The binder covers a patch of strands and an adjoining loop on a thioesterase domain-containing protein from Penicillium. The strands offer leucines and a tryptophan among charged residues, while the loop is largely polar.

Target: MMNSLLQGYRPTFKPHPLGREAESLLLLSPAQQMCYYNGKLFGGYIALLMDRIIADCCKPAVTAYLNTSYLQSVPPTAPILLRAWPDRVEGRKIFLKGSLQIPGKASQDWIEAVKTEALFIGPKDPE

Starting antibody Fv: VH: QVQLVQSGAEVKKPGASVKLSCKASGYDFSIHFINWVRQAPGQGLEWIGRILPGVGYTSYAQKFQGRATLTADESTSTAYMELSSLRSEDTAVYFCARGRNRLEPDSGDYWGQGTLVTVSS VL: DIQMTQSPSSLSASVGDRVTITCRASQSIDDDLNWYQQKPGKAPKLLIYAASNLESGVPSRFSGSGSGTDFTLTISSLQPEDFATYYCQQDEDYPLTFGQGTKVEIK

All structures and binding changes here are computed predictions, unconfirmed by measurement. H: and L: mark heavy- and light-chain residues, and target residues have no prefix. Numbering is sequential along each chain.

The first candidate is H:Y57L/L:D30W. H:Y57, in CDR-H2, rests on P79, while L:D30, in CDR-L1, has no stable contact. It ranks far worse than the start, which remains the parent, the best design so far. No reliable pose emerges. Aromatic rings stack well on proline, so losing the tyrosine may matter, but the bulky tryptophan could also be responsible.

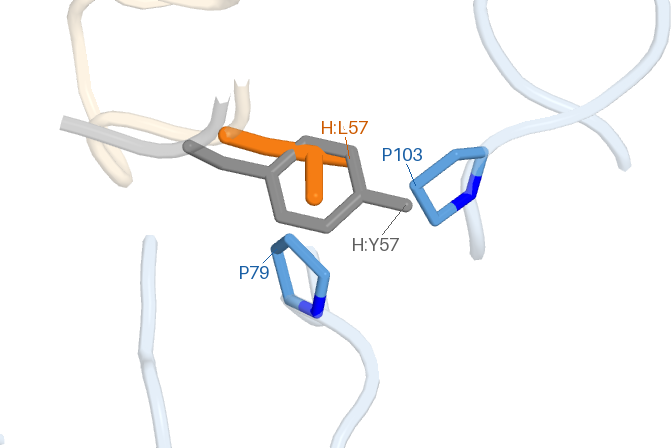
H:Y57L laid onto the parent's pose near P79 and P103, with the old side chain gray, the new one orange and target residues blue. Only one of the repeated predictions is pictured each time, with dashes for its possible hydrogen bonds; the description keeps to bonds found in a majority of the models.

L:L96A shortens a CDR-L3 side chain that lies against A106. The candidate ranks better and becomes the parent. Alanine still reaches A106. H:R50 gains hydrogen bonds to the backbone of A106 and Q108, and L:D32 bonds to Q108, although the L:E92 salt bridge with K105 disappears. Removing leucine's bulk probably lets the target loop settle against these polar partners.

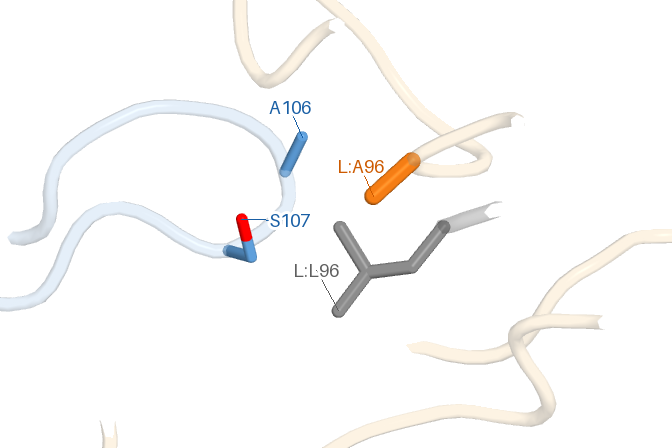
L:L96A beside A106 and S107.

L:S52D/L:Y94P/L:A96L changes a CDR-L2 serine with no steady contact and two CDR-L3 residues that touch A106. It ranks much worse and is dropped. Neither aspartate nor proline engages the target. Leucine meets A106, but L:D32 and L:D91 lose hydrogen bonds to Q108, and H:L103 leaves E112. Renewed crowding by leucine and removal of the tyrosine are both plausible causes.

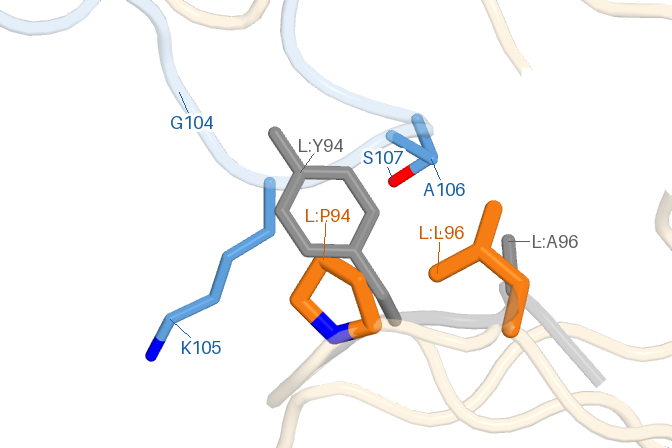
L:Y94P/L:A96L along the loop from G104 to S107.

In H:D109E/L:E92Y, the CDR-H3 aspartate has no stable contact, and the CDR-L3 glutamate grazes K105, A106 and Q108. This pair ranks better and is carried forward. The new side chains engage the target no more than the old. L:Q89 gains a hydrogen bond to S107, while packing fades between H:L52 and L25, H:N101 and D109, and L:A96 and A106. The benefit may be indirect, and neither substitution can be credited alone.

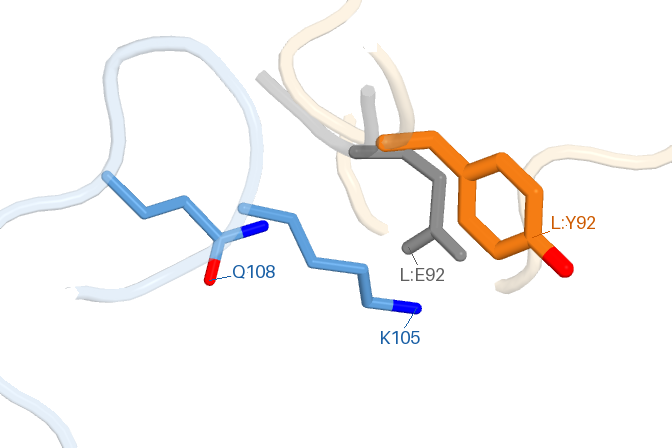
L:E92Y near K105 and Q108.

H:N101Y enlarges a CDR-H3 residue that sits against W110. The ranking is essentially unchanged, so the parent stays. Tyrosine keeps W110 and adds packing and a hydrogen bond with Q101. The contacts do not explain why this brings no gain.

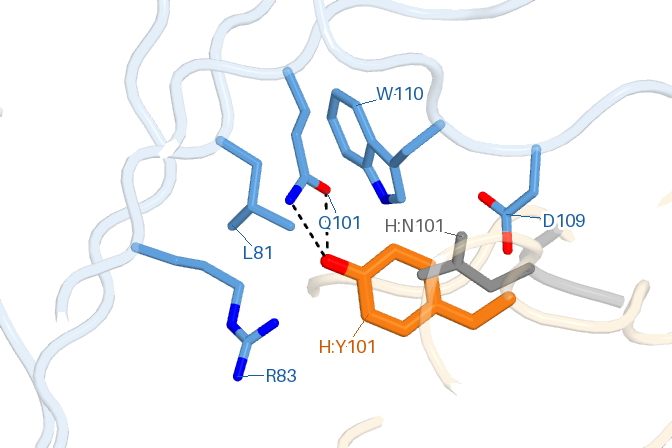
H:N101Y among R83, Q101 and W110.

H:V55L/L:Y92R alters a CDR-H2 valine covering L25, L27 and P79, and the tyrosine skimming K105, A106 and Q108. It ranks level with the parent and is not kept. Leucine covers the same hydrophobic patch and arginine remains peripheral, while H:Y57 loses contact with P103. Both positions seem to allow some variation.

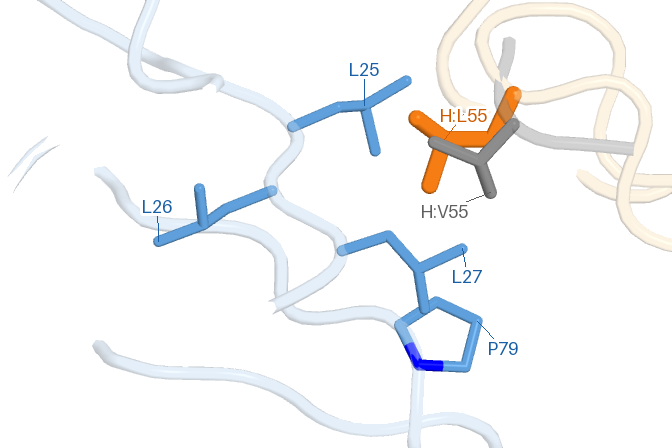
H:V55L beside L25, L27 and P79.

Next is H:G54P/L:D91E/L:D93E. The CDR-H2 glycine brushes L25. In CDR-L3, L:D91 lies against S107 and Q108 and hydrogen-bonds to Q108, while L:D93 grazes A106. The candidate ranks far worse and is discarded. Proline and H:L52 now meet L25, but H:I31 and H:V55 lose it. L:E91 bonds to S107 and retains only the backbone hydrogen bond to Q108, and L:E93 stays marginal. Either a stiffened CDR-H2 or the longer acid at L:91 could disturb the fit.

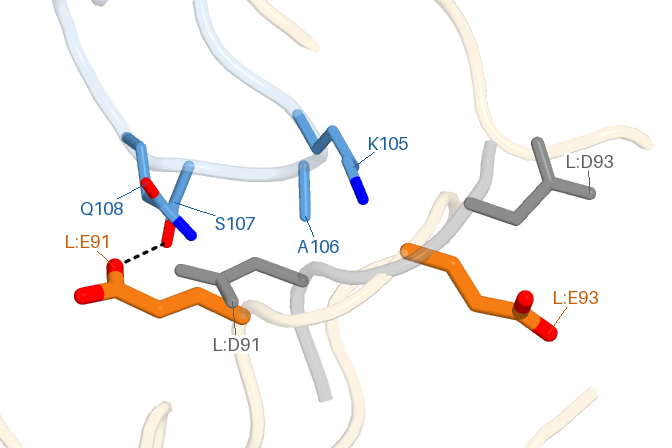
L:D91E/L:D93E along K105 to Q108.

H:I31G/L:Y92R replaces the peripheral tyrosine and a CDR-H1 isoleucine that nestles against L25 and L81, with a backbone hydrogen bond to W110. It ranks far worse, leaving the parent in place. The complex cannot be modelled with confidence. Since L:Y92R is tolerated alongside H:V55L, suspicion falls on glycine, which removes hydrophobic cover and loosens the backbone.

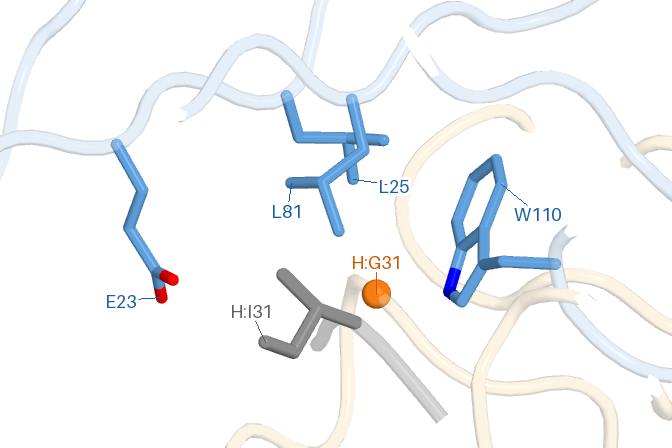
H:I31G laid onto the parent's pose near L25, L81 and W110.

H:F33L/L:Y94L exchanges two aromatics for leucine. H:F33, in CDR-H1, contacts P103, D109 and W110, and L:Y94 contacts A106. The pair ranks worse and is set aside. H:L33 loses W110 but gains a backbone hydrogen bond to D109, which H:H32 now also engages, and L:L94 touches K105 and A106. H:R50 and L:D32 lose their bonds to Q108. The phenyl ring may seat the loop better than leucine, though the substitutions are not separated.

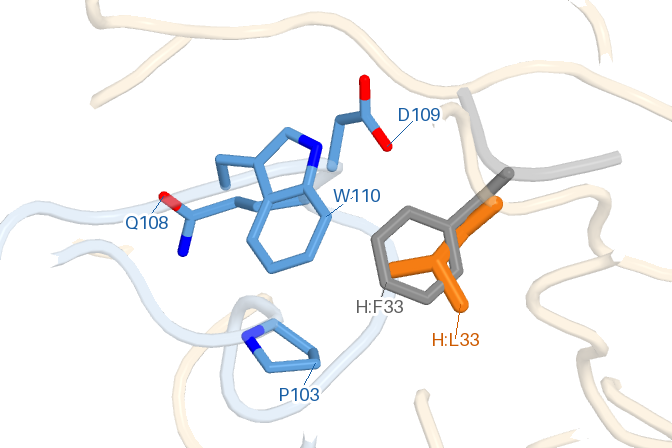
H:F33L beside P103, D109 and W110.

H:R100L/H:N101Y/H:G108K lies entirely in CDR-H3, where the arginine grazes D109, the asparagine touches W110 and the glycine has no steady contact. Ranking better, it becomes the parent. Tyrosine lies against Q101 and W110 and hydrogen-bonds to both Q101 and R83. Leucine and lysine add no contacts, and framework H:W47 takes over from L:D91 against S107. Because H:N101Y alone is neutral, the gain appears to need one or both companions, perhaps through a change in loop shape.

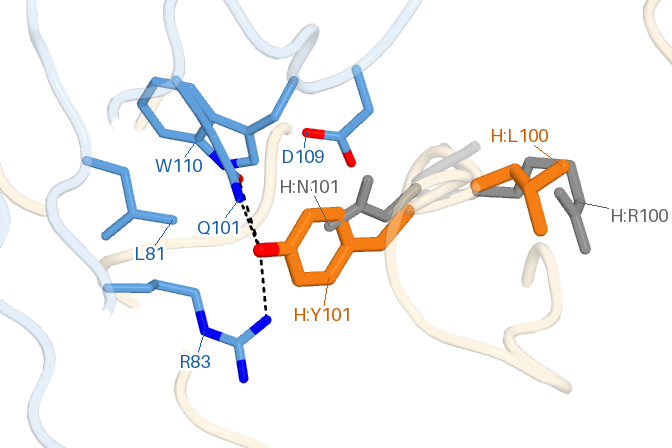
H:R100L/H:N101Y near R83, Q101, D109 and W110.

H:L52I moves the branch point of a CDR-H2 side chain resting on P79 and W110. It ranks about the same and is not adopted. Isoleucine keeps both partners and adds L25, while H:Y57 loses P103, possibly an even trade.

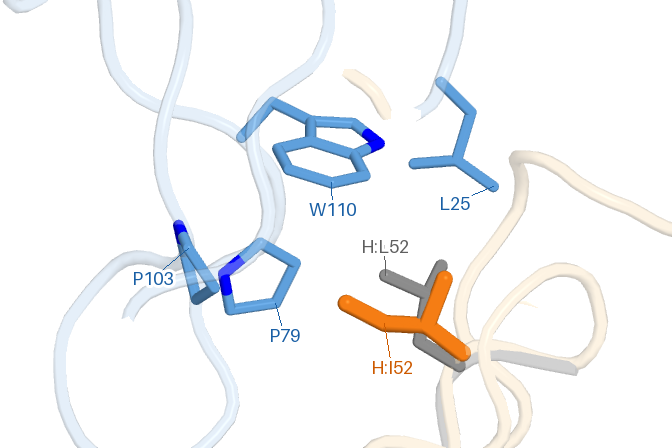
H:L52I among L25, P79, P103 and W110.

In H:L103V/L:A96L, the CDR-H3 leucine spans Q101, W110, I111 and E112, and the alanine lightly touches A106 and S107. The result ranks much worse, and the parent stands. Valine only just reaches Q101. L:L96 meets A106, while H:R50 loses its bond to Q108, H:W47 leaves S107 and H:F33 leaves W110. Lost hydrophobic reach probably compounds the cost of leucine at L:96.

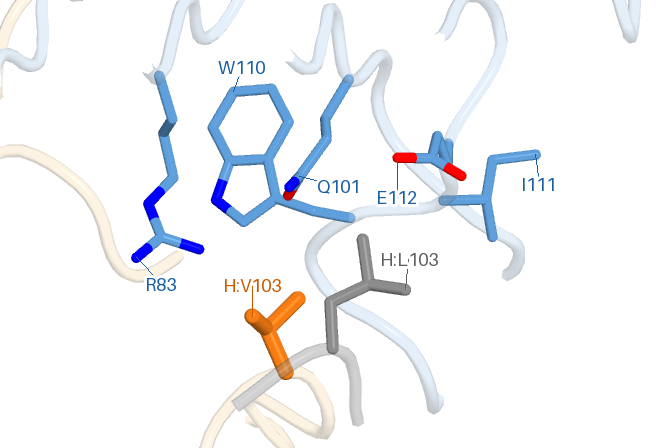
H:L103V near Q101, W110, I111 and E112.

H:H32K/H:G99K puts lysines at CDR-H1 and CDR-H3 positions that skim D109. The ranking hardly moves, and neither is retained. No salt bridge to D109 forms. H:K99 contacts S107, perhaps offsetting the loss of the H:E104 salt bridge with R83 and of some packing at P79 and W110.

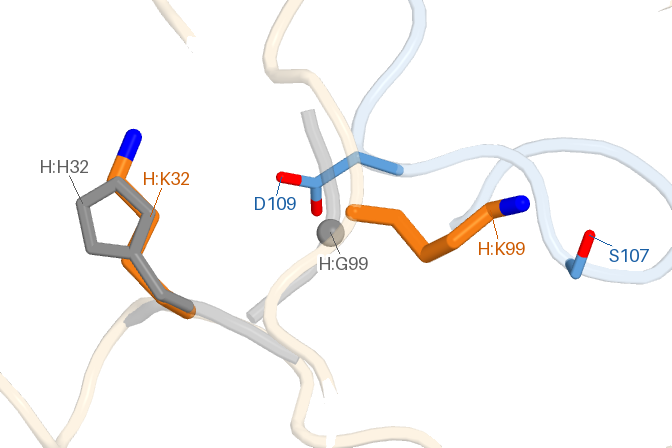
H:H32K/H:G99K near S107 and D109.

H:S30T/L:A96V enlarges a CDR-H1 serine at the edge of L25 and the alanine beside A106 and S107. It ranks alongside the parent, which stays. Threonine remains marginal, and valine fits against A106 and S107. H:R50 replaces H:W47 against S107, and the R83 salt bridge is lost. There seems to be room at L:96 for valine, which is shorter than leucine.

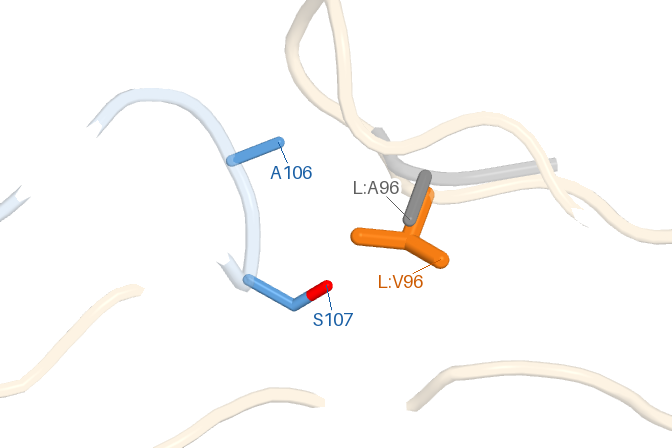
L:A96V beside A106 and S107.

H:R50K/L:D91H changes the CDR-H2 arginine that hydrogen-bonds to the backbone of G104, A106 and Q108, and the aspartate bonded to Q108. With no clear change in rank, the parent is kept. Lysine reproduces the backbone bonds, and histidine still bonds to Q108. H:N35 gains a bond to the S107 backbone, while L:D32 loses Q108 and H:E104 its salt bridge. Preserving the main bonds to the loop probably explains the tolerance.

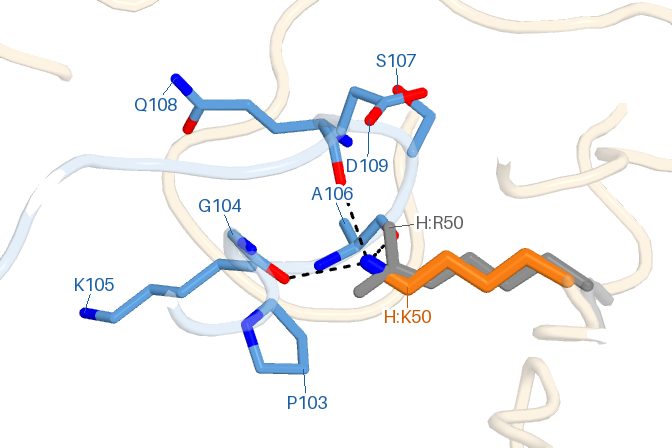
H:R50K beside the stretch from P103 to D109.

L:D91T/L:Y94V replaces that same aspartate at Q108 and the tyrosine lying on K105 and A106. It ranks about equal and is not taken up. Threonine preserves the Q108 interactions, valine keeps A106, and L:Q89 loses its bond to S107. Neither the charge at L:91 nor the ring at L:94 appears essential.

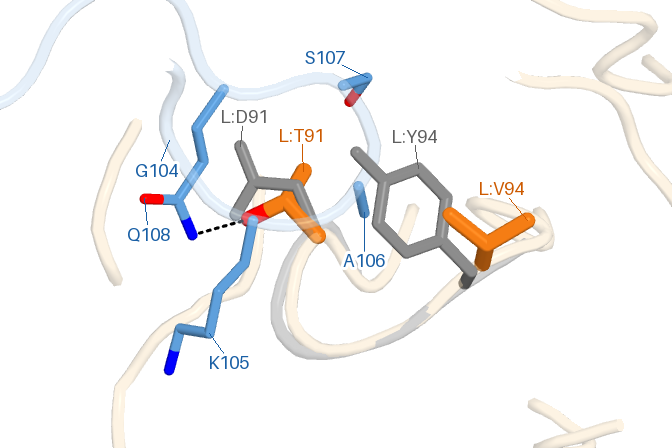
L:D91T/L:Y94V along G104 to Q108.

The best design overall carries H:R100L/H:N101Y/H:G108K/H:D109E/L:E92Y/L:L96A. It ranks far better than the start, and its interface is predicted with confidence.

Final design: VH: QVQLVQSGAEVKKPGASVKLSCKASGYDFSIHFINWVRQAPGQGLEWIGRILPGVGYTSYAQKFQGRATLTADESTSTAYMELSSLRSEDTAVYFCARGLYRLEPDSKEYWGQGTLVTVSS VL: DIQMTQSPSSLSASVGDRVTITCRASQSIDDDLNWYQQKPGKAPKLLIYAASNLESGVPSRFSGSGSGTDFTLTISSLQPEDFATYYCQQDYDYPATFGQGTKVEIK

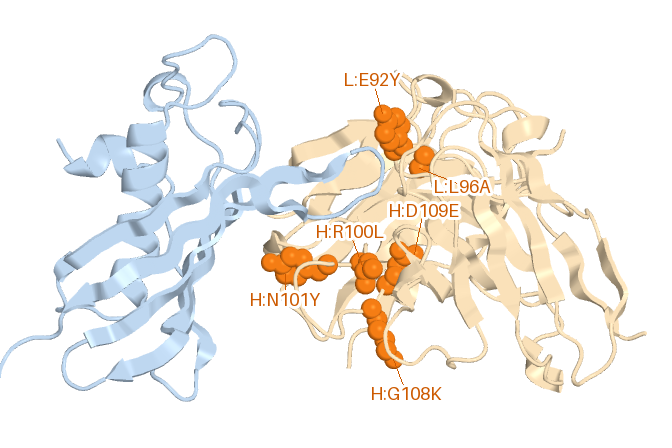
The final complex, with the target pale blue, the binder pale orange and side chains that differ from the start as orange spheres.

The predictions favor hydrophobic cover over the strands and nearby prolines: H:I31 on L25 and L81, aromatic H:F33 and H:Y57 around P79, P103 and W110, aliphatic residues at H:52 and H:55, and leucine's reach at H:103. H:Y101 adds bonds to R83 and Q101, but is favored only with its CDR-H3 companions.

The G104 to Q108 loop appears to want space and hydrogen bonds: alanine or valine at L:96, arginine or lysine at H:50, and a polar partner for Q108 at L:91. Individual salt bridges seem less important, since those from L:E92 and H:E104 can disappear without a worse ranking.

The clearest thing to avoid is leucine at L:96. Shrinking H:I31, H:F33, H:Y57 or H:L103, placing proline at H:54 or L:94, and using glutamate at L:91 also look unfavorable, although that evidence comes only from combined substitutions.